The target is Spore coat protein U/FanG domain-containing protein.

Target sequence: MNRSSILLLSLGPLLLPAATVHGTTTGFIQARLVISAACQIDSGDQPPATLGNPGLMDFGDRGPNWDQPLRTRVDEAGGEGSLQISCTPEVRAFNVRINGGLNGSDGVRRLSNGRETIPYQLAVDPGGNSRYGIGQARAFTIRGTEQIPIPIYGVVVAQPRALPAGLYRDTLRVTLDW

Starting minibinder sequence: MITRELLMLVVDYDGETREIHLLKVYRYTDDDGNVEYRYTANNVDDEEISDEEYDIEEFEEEDLEVIEEAIAAV

Predicted structure:
Amino acid sequence: MNRSSILLLSLGPLLLPAATVHGTTTGFIQARLVISAACQIDSGDQPPATLGNPGLMDFGDRGPNWDQPLRTRVDEAGGEGSLQISCTPEVRAFNVRINGGLNGSDGVRRLSNGRETIPYQLAVDPGGNSRYGIGQARAFTIRGTEQIPIPIYGVVVAQPRALPAGLYRDTLRVTLDW
Amino acid sequence: MITRELLMLVVDYDGETREIHLLKVYRYTDDDGNVEYRYTANNVDDEEISDEEYDIEEFEEEDLEVIEEAIAAV
Repeated sequence: MNRSSILLLSLGPLLLPAATVHGTTTGFIQARLVISAACQIDSGDQPPATLGNPGLMDFGDRGPNWDQPLRTRVDEAGGEGSLQISCTPEVRAFNVRINGGLNGSDGVRRLSNGRETIPYQLAVDPGGNSRYGIGQARAFTIRGTEQIPIPIYGVVVAQPRALPAGLYRDTLRVTLDW
Repeated sequence: MITRELLMLVVDYDGETREIHLLKVYRYTDDDGNVEYRYTANNVDDEEISDEEYDIEEFEEEDLEVIEEAIAAV
């Protein structure tokens, strides 16, 4: 008459020590930066914009007709001033070409509301005397700076005949070649 | 007889003055076929236009090279 208490000590799983392998390897990492001769469009205090969205030309809100030409300038997409281009120092000249837009024909650019069109012109100068012809190369030369304003002015001729209301717009492709 | 031809328009930006000049480049050809280039320069913001012509050889050598390359691309 006596109970034998068997204490079963459970053995936990046997954890084998992980074999550690030590070694040293040496390699070299080379740092590289390449700056290519190029021009790009600046956006003031913002990162430079690509040529895909260089700016806005806004003739504003008007009545259905006007008896004086409408004039405006292309500004940076951020609205901080004229369109600016930065070039590396070895670029001292480039050409600017502007296409006929979405509505251009017979050498004439047009704003469109989808039904009606309004002819307009592009010029280098505020007076509208020196034109950007459709696809015509305009030579630019650079002296003493890396940041260049690109002057593009729009002119809509006087329109004495009333036009339908709506948004009249166009999209222009600007190409720089150096 | 000397012939005079308006060859091209050049937009010239001076970074020191921040002025934009429109240059009209003329080609003069004499009876012997010799060619000379002259230009007018007018600030795009000026209302009055000067017709005074200058020889392109009056540019500094580095600037002359740039203008000559632009002429050759025409």

All structures and binding outcomes described here are computed, not measured.

Is predicted binding gained or reduced with the binder substitutions Asp14→Gln/Val66→Asp?

Result: Reduced. The binder's first strand loses a negative charge at position 14, and its helix gains one at position 66. Neither this variant nor the starting design can be placed reliably on the target, so contacts cannot explain the drop. The starting design remains the running best.

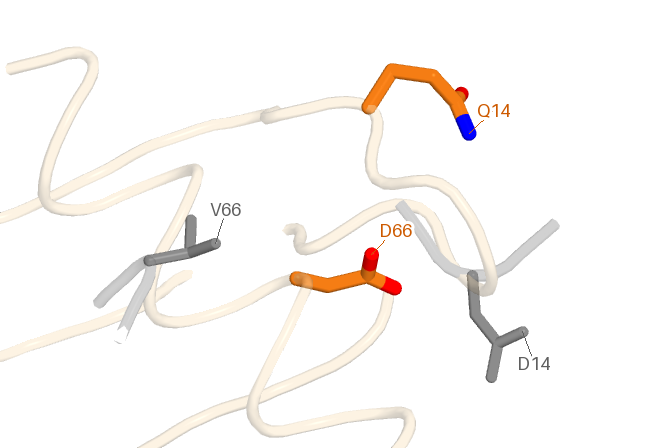
Asp14→Gln/Val66→Asp, with the old binder laid onto the new pose, old side chains in gray and new ones in orange; target residues, blue in close-ups, are too distant to appear here. Here and below, any dashes link polar atoms that lie close in one sampled model; the text counts only contacts that most of the models share.

Does Val11→Ile/Val66→Leu leave the binder's predicted affinity intact?

Result: No, predicted affinity drops. Both substitutions slightly enlarge a hydrophobic side chain, one in the first strand and one in the helix. The binding mode is still uncertain, and neither can be blamed individually.

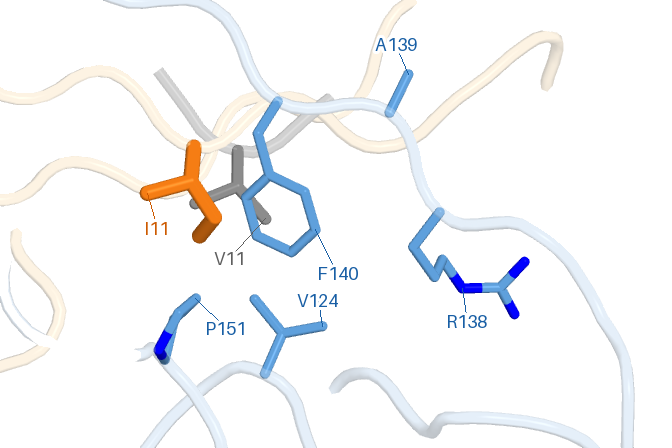
Val11→Ile, shown with target Val124, Arg138, Ala139, Phe140 and Pro151.

Is Val11→Ile/Asp12→Leu a predicted upgrade?

Result: No, a downgrade. The first strand becomes more hydrophobic and gives up an acidic group. With no dependable model of the complex, the cause remains open.

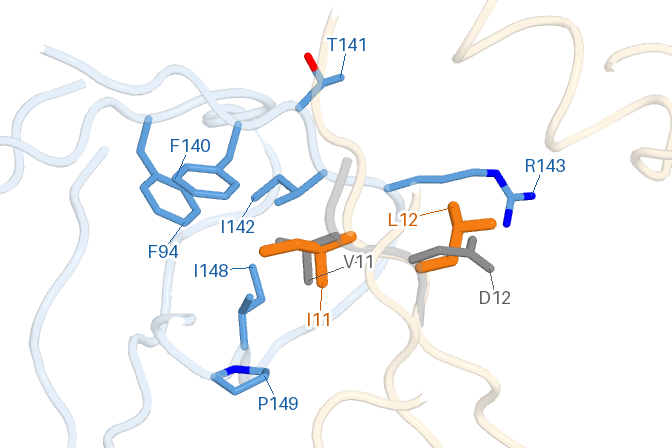
Val11→Ile/Asp12→Leu, with the old binder laid onto the new pose, near target Phe140, Thr141, Ile142 and Arg143.

Would Val10→Thr be a step backward for this binder?

Result: Yes, computed binding worsens. Threonine keeps valine's branched shape in the first strand but trades a methyl for a hydroxyl. There are no trustworthy contacts to show why that matters.

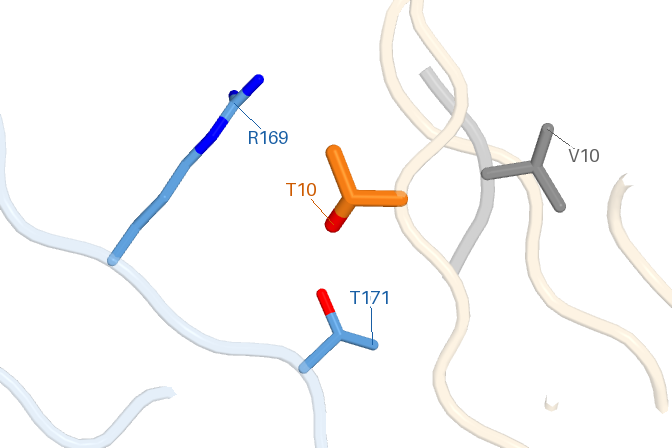
Val10→Thr, with the old binder laid onto the new pose, near target Arg169 and Thr171.

Is predicted binding increased, decreased or unchanged by Asp63→Gly?

Result: Decreased. Glycine removes a charge from the binder's helix and generally makes helices less stable. Either effect might contribute, but the binder's placement is too uncertain to tell.

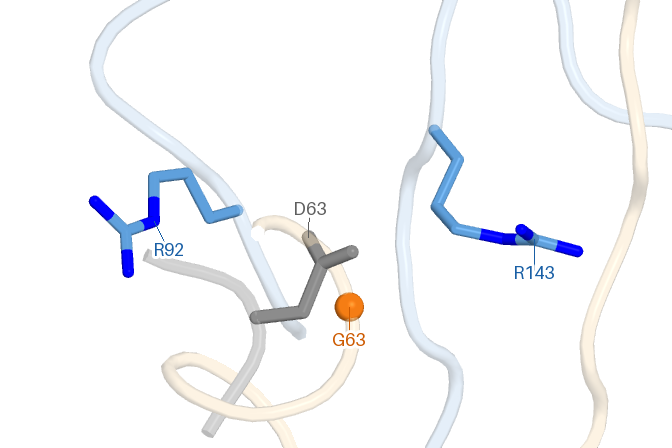
Asp63→Gly, shown with target Arg92 and Arg143.

Would the Leu9→Glu variant hurt the binder's grip on the target?

Result: No, it is predicted to improve it greatly. The binder now takes up a well-defined position, in which Glu9 of its first strand forms a salt bridge with target Arg138 and a hydrogen bond to target Ser130. Leucine can do neither, so the carboxylate probably helps fix the strand in place. This variant becomes the running best.

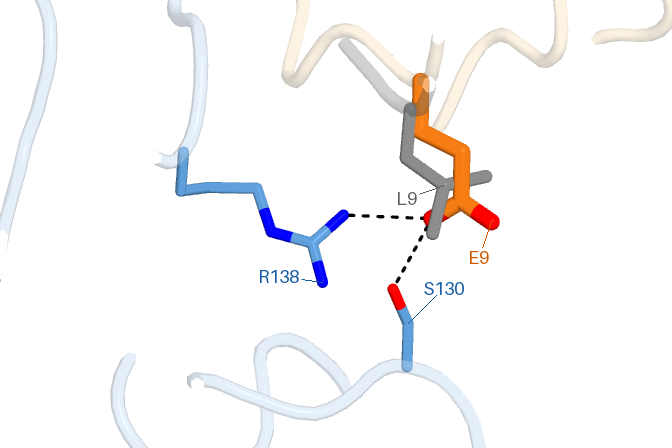
Leu9→Glu, shown with target Ser130 and Arg138.

Is modelled binding gained or reduced with Val10→Thr/Tyr13→His?

Result: Reduced. Binder Thr10 still rests against target Ala139 and Thr141 and adds hydrogen bonds to their backbone. Binder His13 keeps tyrosine's backbone pairing with target Thr141 and Arg143 and its contact with Ile148 and Pro149, and also reaches Thr145. Elsewhere, binder Ile49 meets target Asn129, but Glu9 loses its bond to target Ser130 and Val66 leaves target Arg92. These losses may outweigh the gains.

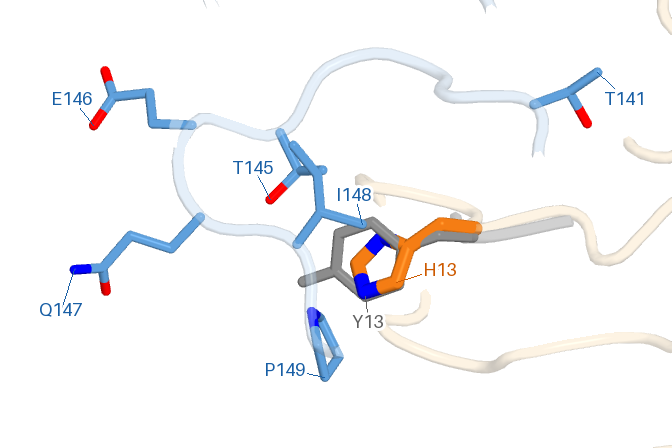
Tyr13→His, shown with target Thr141, Thr145, Ile148 and Pro149.

Does Ile20→Trp leave the binder's computed affinity intact?

Result: Yes, it stays about the same. In the binder's second strand, Ile20 touches target Pro149 and Pro151. Tryptophan extends that contact to target Phe140 and Ile148 and hydrogen-bonds to the Pro149 backbone, while binder Asp63 switches its salt bridge from target Arg143 to Arg92. The contacts do not explain why the broader fit brings no clear benefit, and the running best is unchanged.

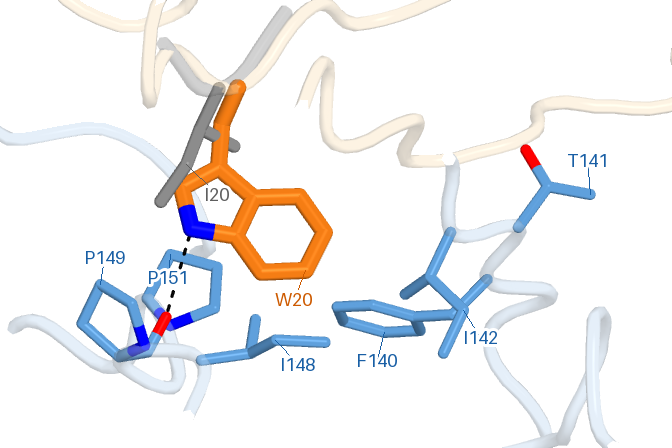
Ile20→Trp, shown with target Phe140, Ile148, Pro149 and Pro151.

Is Ala70→Met expected to be an upgrade?

Result: Yes, an upgrade. Ala70, in the binder's helix, makes no consistent contact with the target, whereas methionine reaches target Thr141. Binder Val66 gives up its own contact with that threonine, but Val10 gains target Phe140 and Asp63 forms a salt bridge with target Arg92. The longer nonpolar side chain may seat the helix better. Met70 joins Glu9 in the running best.

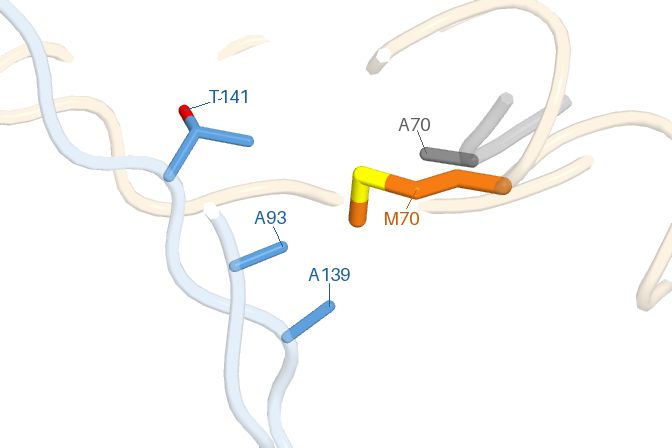
Ala70→Met, shown with target Ala93, Ala139 and Thr141.

Would Glu9→Pro/Val66→Ala be a step backward for this binder?

Result: Yes, predicted binding worsens sharply. The binder no longer has a reliable placement. Proline cannot reproduce glutamate's bonds to target Ser130 and Arg138 and tends to distort strands, while alanine shortens the side chain that lay against target Arg92. The earlier effect of Leu9→Glu makes position 9 the likelier cause, though this round does not separate the two.

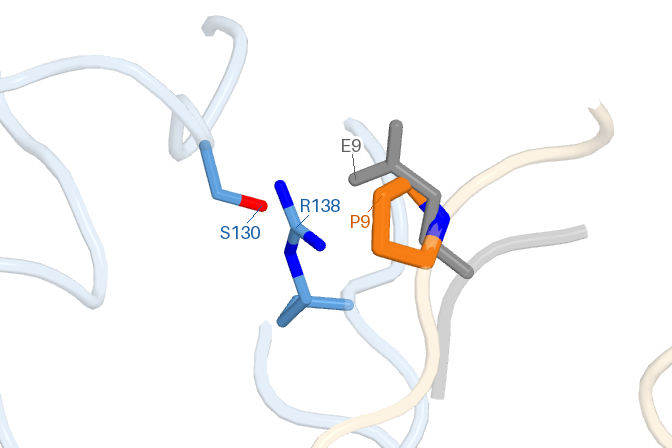
Glu9→Pro, shown with target Ser130 and Arg138.

Is computed binding increased, decreased or unchanged by Asp14→Asn/Val66→Asp?

Result: Decreased. Binder Asn14 still lies against target Arg143 but, being neutral, loses the salt bridge. Binder Asp66 keeps valine's contact with target Arg92 and adds a salt bridge there. The new ion pair may not repay the lost one, or aspartate may suit this helix position poorly.

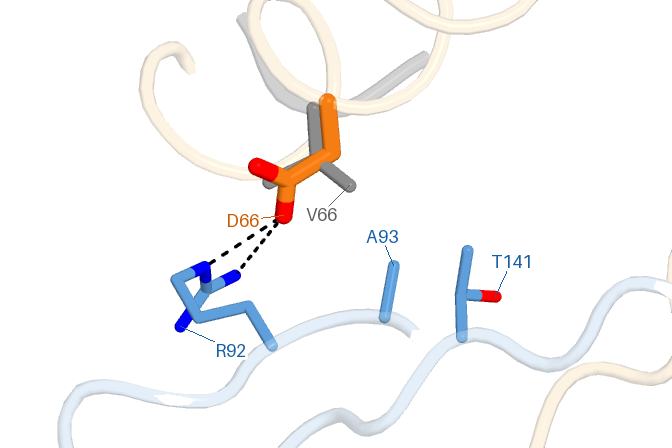
Val66→Asp, shown with target Arg92, Ala93 and Thr141.

Would the Val10→Met/Leu22→Thr variant hurt the binder's grip on the target?

Result: Yes, it is predicted to weaken binding severely. Binder Val10 lies across target Ala139, Phe140 and Thr141, of which methionine retains only Ala139. In the second strand, Leu22 grazes target Ser130 and Arg138, whereas threonine meets target Val124. The bonds from binder Glu9 to target Ser130 and from binder Asp63 to target Arg92 also disappear, suggesting a disturbance that spreads across the interface.

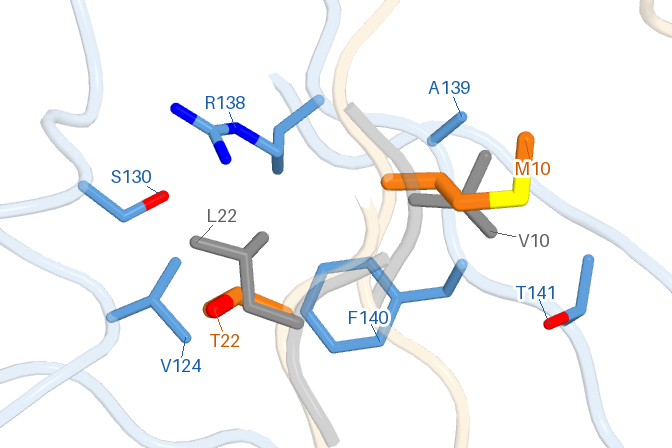
Val10→Met/Leu22→Thr, shown with target Val124, Ser130 and Arg138 through Thr141.

Is predicted binding gained or reduced with Leu22→Ala?

Result: Reduced. Alanine still brushes target Ser130 but no longer reaches Arg138, and binder Val10 loses target Phe140. Although leucine's own contacts are faint, its bulk may support the neighboring first strand, which would also fit the round containing Thr22.

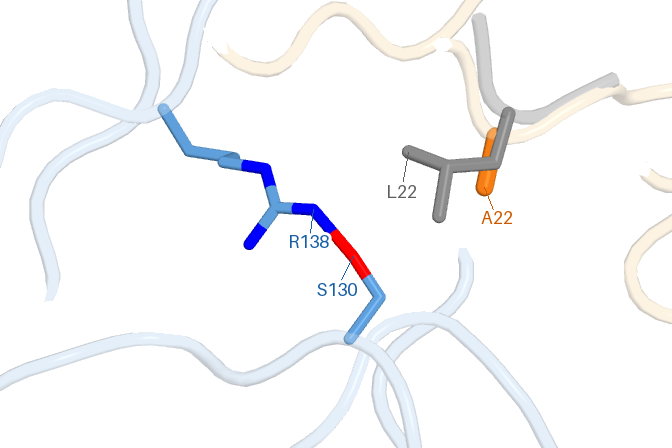
Leu22→Ala, shown with target Ser130 and Arg138.

Does Asp12→Tyr leave the binder's modelled affinity intact?

Result: No, it drops. From the first strand, binder Asp12 hydrogen-bonds to target Thr141 and forms a salt bridge with Arg143; tyrosine merely leans on both. Binder Asp14 also loses its hold on that arginine. A new salt bridge from binder Glu60 to target Arg143 apparently fails to compensate.

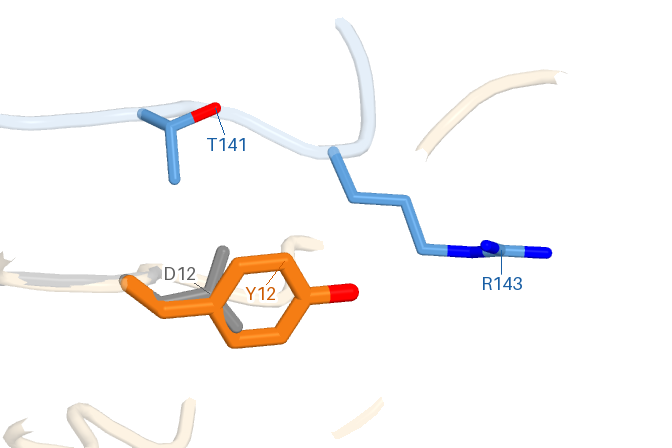
Asp12→Tyr, shown with target Thr141 and Arg143.

Is Asp12→Trp a predicted upgrade?

Result: No, a downgrade. Tryptophan touches target Thr141 but replaces neither the hydrogen bond to it nor the salt bridge with Arg143. Binder Asp63 also loses its pairing with target Arg92. Together with the tyrosine variant, this suggests that a small acid suits position 12 better than aromatic bulk.

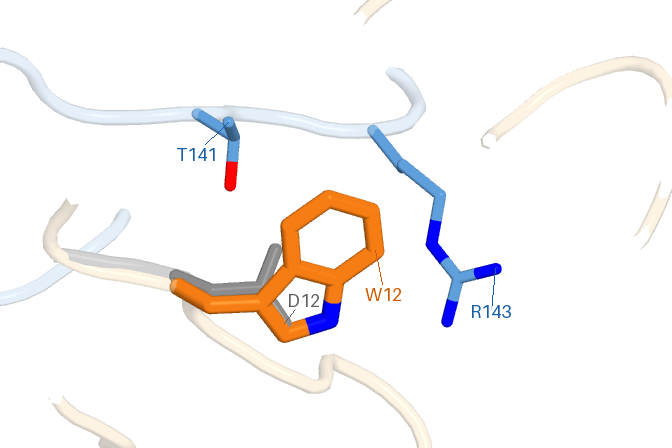
Asp12→Trp, shown with target Thr141 and Arg143.

Would Val11→Ser/Val66→Phe be a step backward for this binder?

Result: Yes, modelled binding becomes far worse. Binder Ser11 preserves the backbone hydrogen bonds to target Ala139 and Thr141 and still touches Phe140, but loses valine's contacts with Val124 and Arg138. Binder Phe66 reaches target Thr141 as well as Arg92, while Glu9 loses its bond to target Ser130. Thinner hydrophobic packing under the strand, crowding by phenylalanine, or both could be responsible.

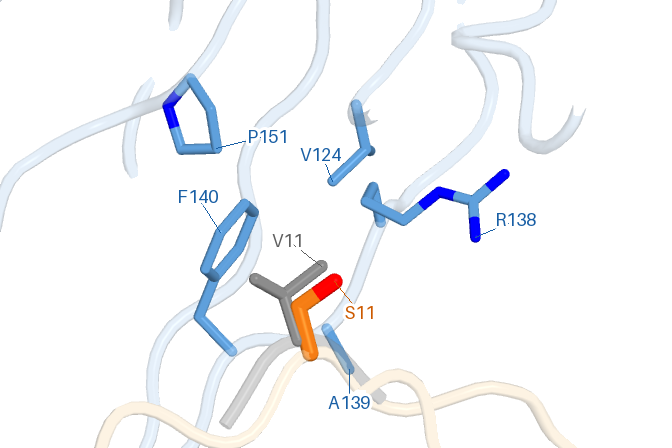
Val11→Ser, shown with target Val124, Arg138, Ala139 and Phe140.

Is predicted binding increased, decreased or unchanged by Ile20→Trp/Asp45→Val?

Result: Increased. Binder Trp20 again adds target Phe140 and Ile148 to isoleucine's contacts and bonds to the Pro149 backbone. In a binder loop, Asp45 only skims target Pro126 and Tyr153, whereas valine settles against Pro126, plausibly a better match for that nonpolar ring. Some packing by binder Val10 and Val11 is lost. Tryptophan alone made little difference, which hints at a role for Val45, but that round lacked Met70, so the credit cannot be assigned. Both substitutions enter the running best.

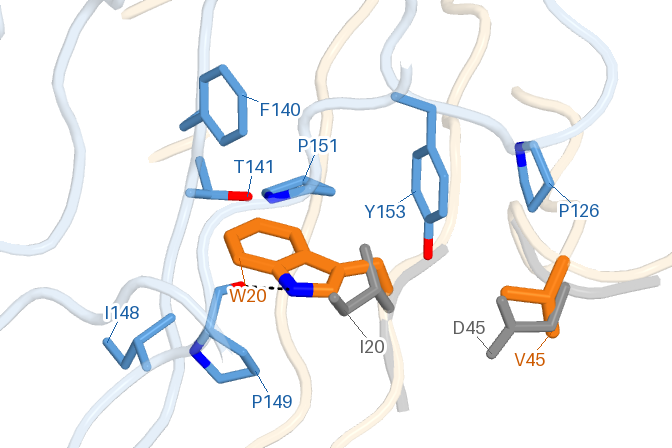
Ile20→Trp/Asp45→Val, shown with target Pro126, Phe140, Ile148, Pro149, Pro151 and Tyr153.

The best design in the series carries Leu9→Glu/Ile20→Trp/Asp45→Val/Ala70→Met. It is predicted to bind far better than the starting design, through a confidently modelled interface.

Its sequence: MITRELLMEVVDYDGETREWHLLKVYRYTDDDGNVEYRYTANNVVDEEISDEEYDIEEFEEEDLEVIEEMIAAV

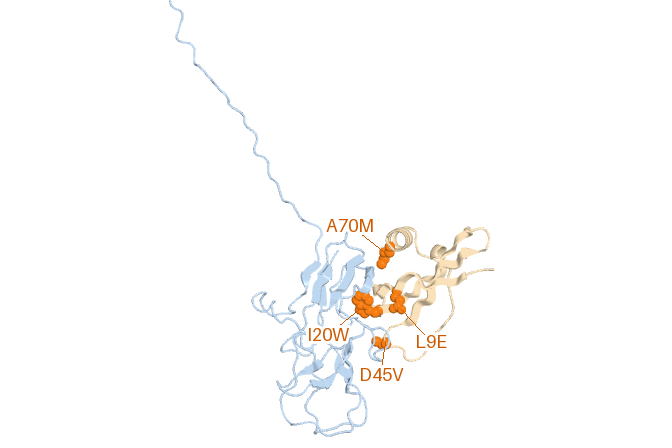
The whole final complex, with the target in pale blue, the binder in pale orange and the side chains that differ from the start as orange spheres.

For this target, the predictions favor a binder strand that pairs backbone to backbone with target Ala139, Thr141 and Arg143, here through binder Val11, Tyr13 and the adjoining loop residue Gly15. They also favor acids facing the target's arginines. Binder Glu9, opposite target Arg138, brings the largest predicted gain; binder Asp12 and Asp14 engage target Arg143, and binder Asp63 engages target Arg92.

Nonpolar side chains complete the preferred interface. Binder Val11 covers target Val124 and Phe140, while the rings of binder Tyr13 and Trp20 lie against target Ile148 and Pro149. Binder Val10 and the long Met70 meet target Thr141, binder Val45 meets target Pro126, and binder Val66 rests on target Arg92.

The predictions argue against aromatic bulk at binder position 12, threonine at 10, alanine at 22 and glycine at 63. Variants with proline at 9, methionine at 10, or replacements for Val11, Tyr13, Asp14 or Val66 also fare worse, though those substitutions appear only in pairs. Added contacts alone do not ensure better predicted binding, and the favored designs extend their packing while keeping the strand's polar anchors in place.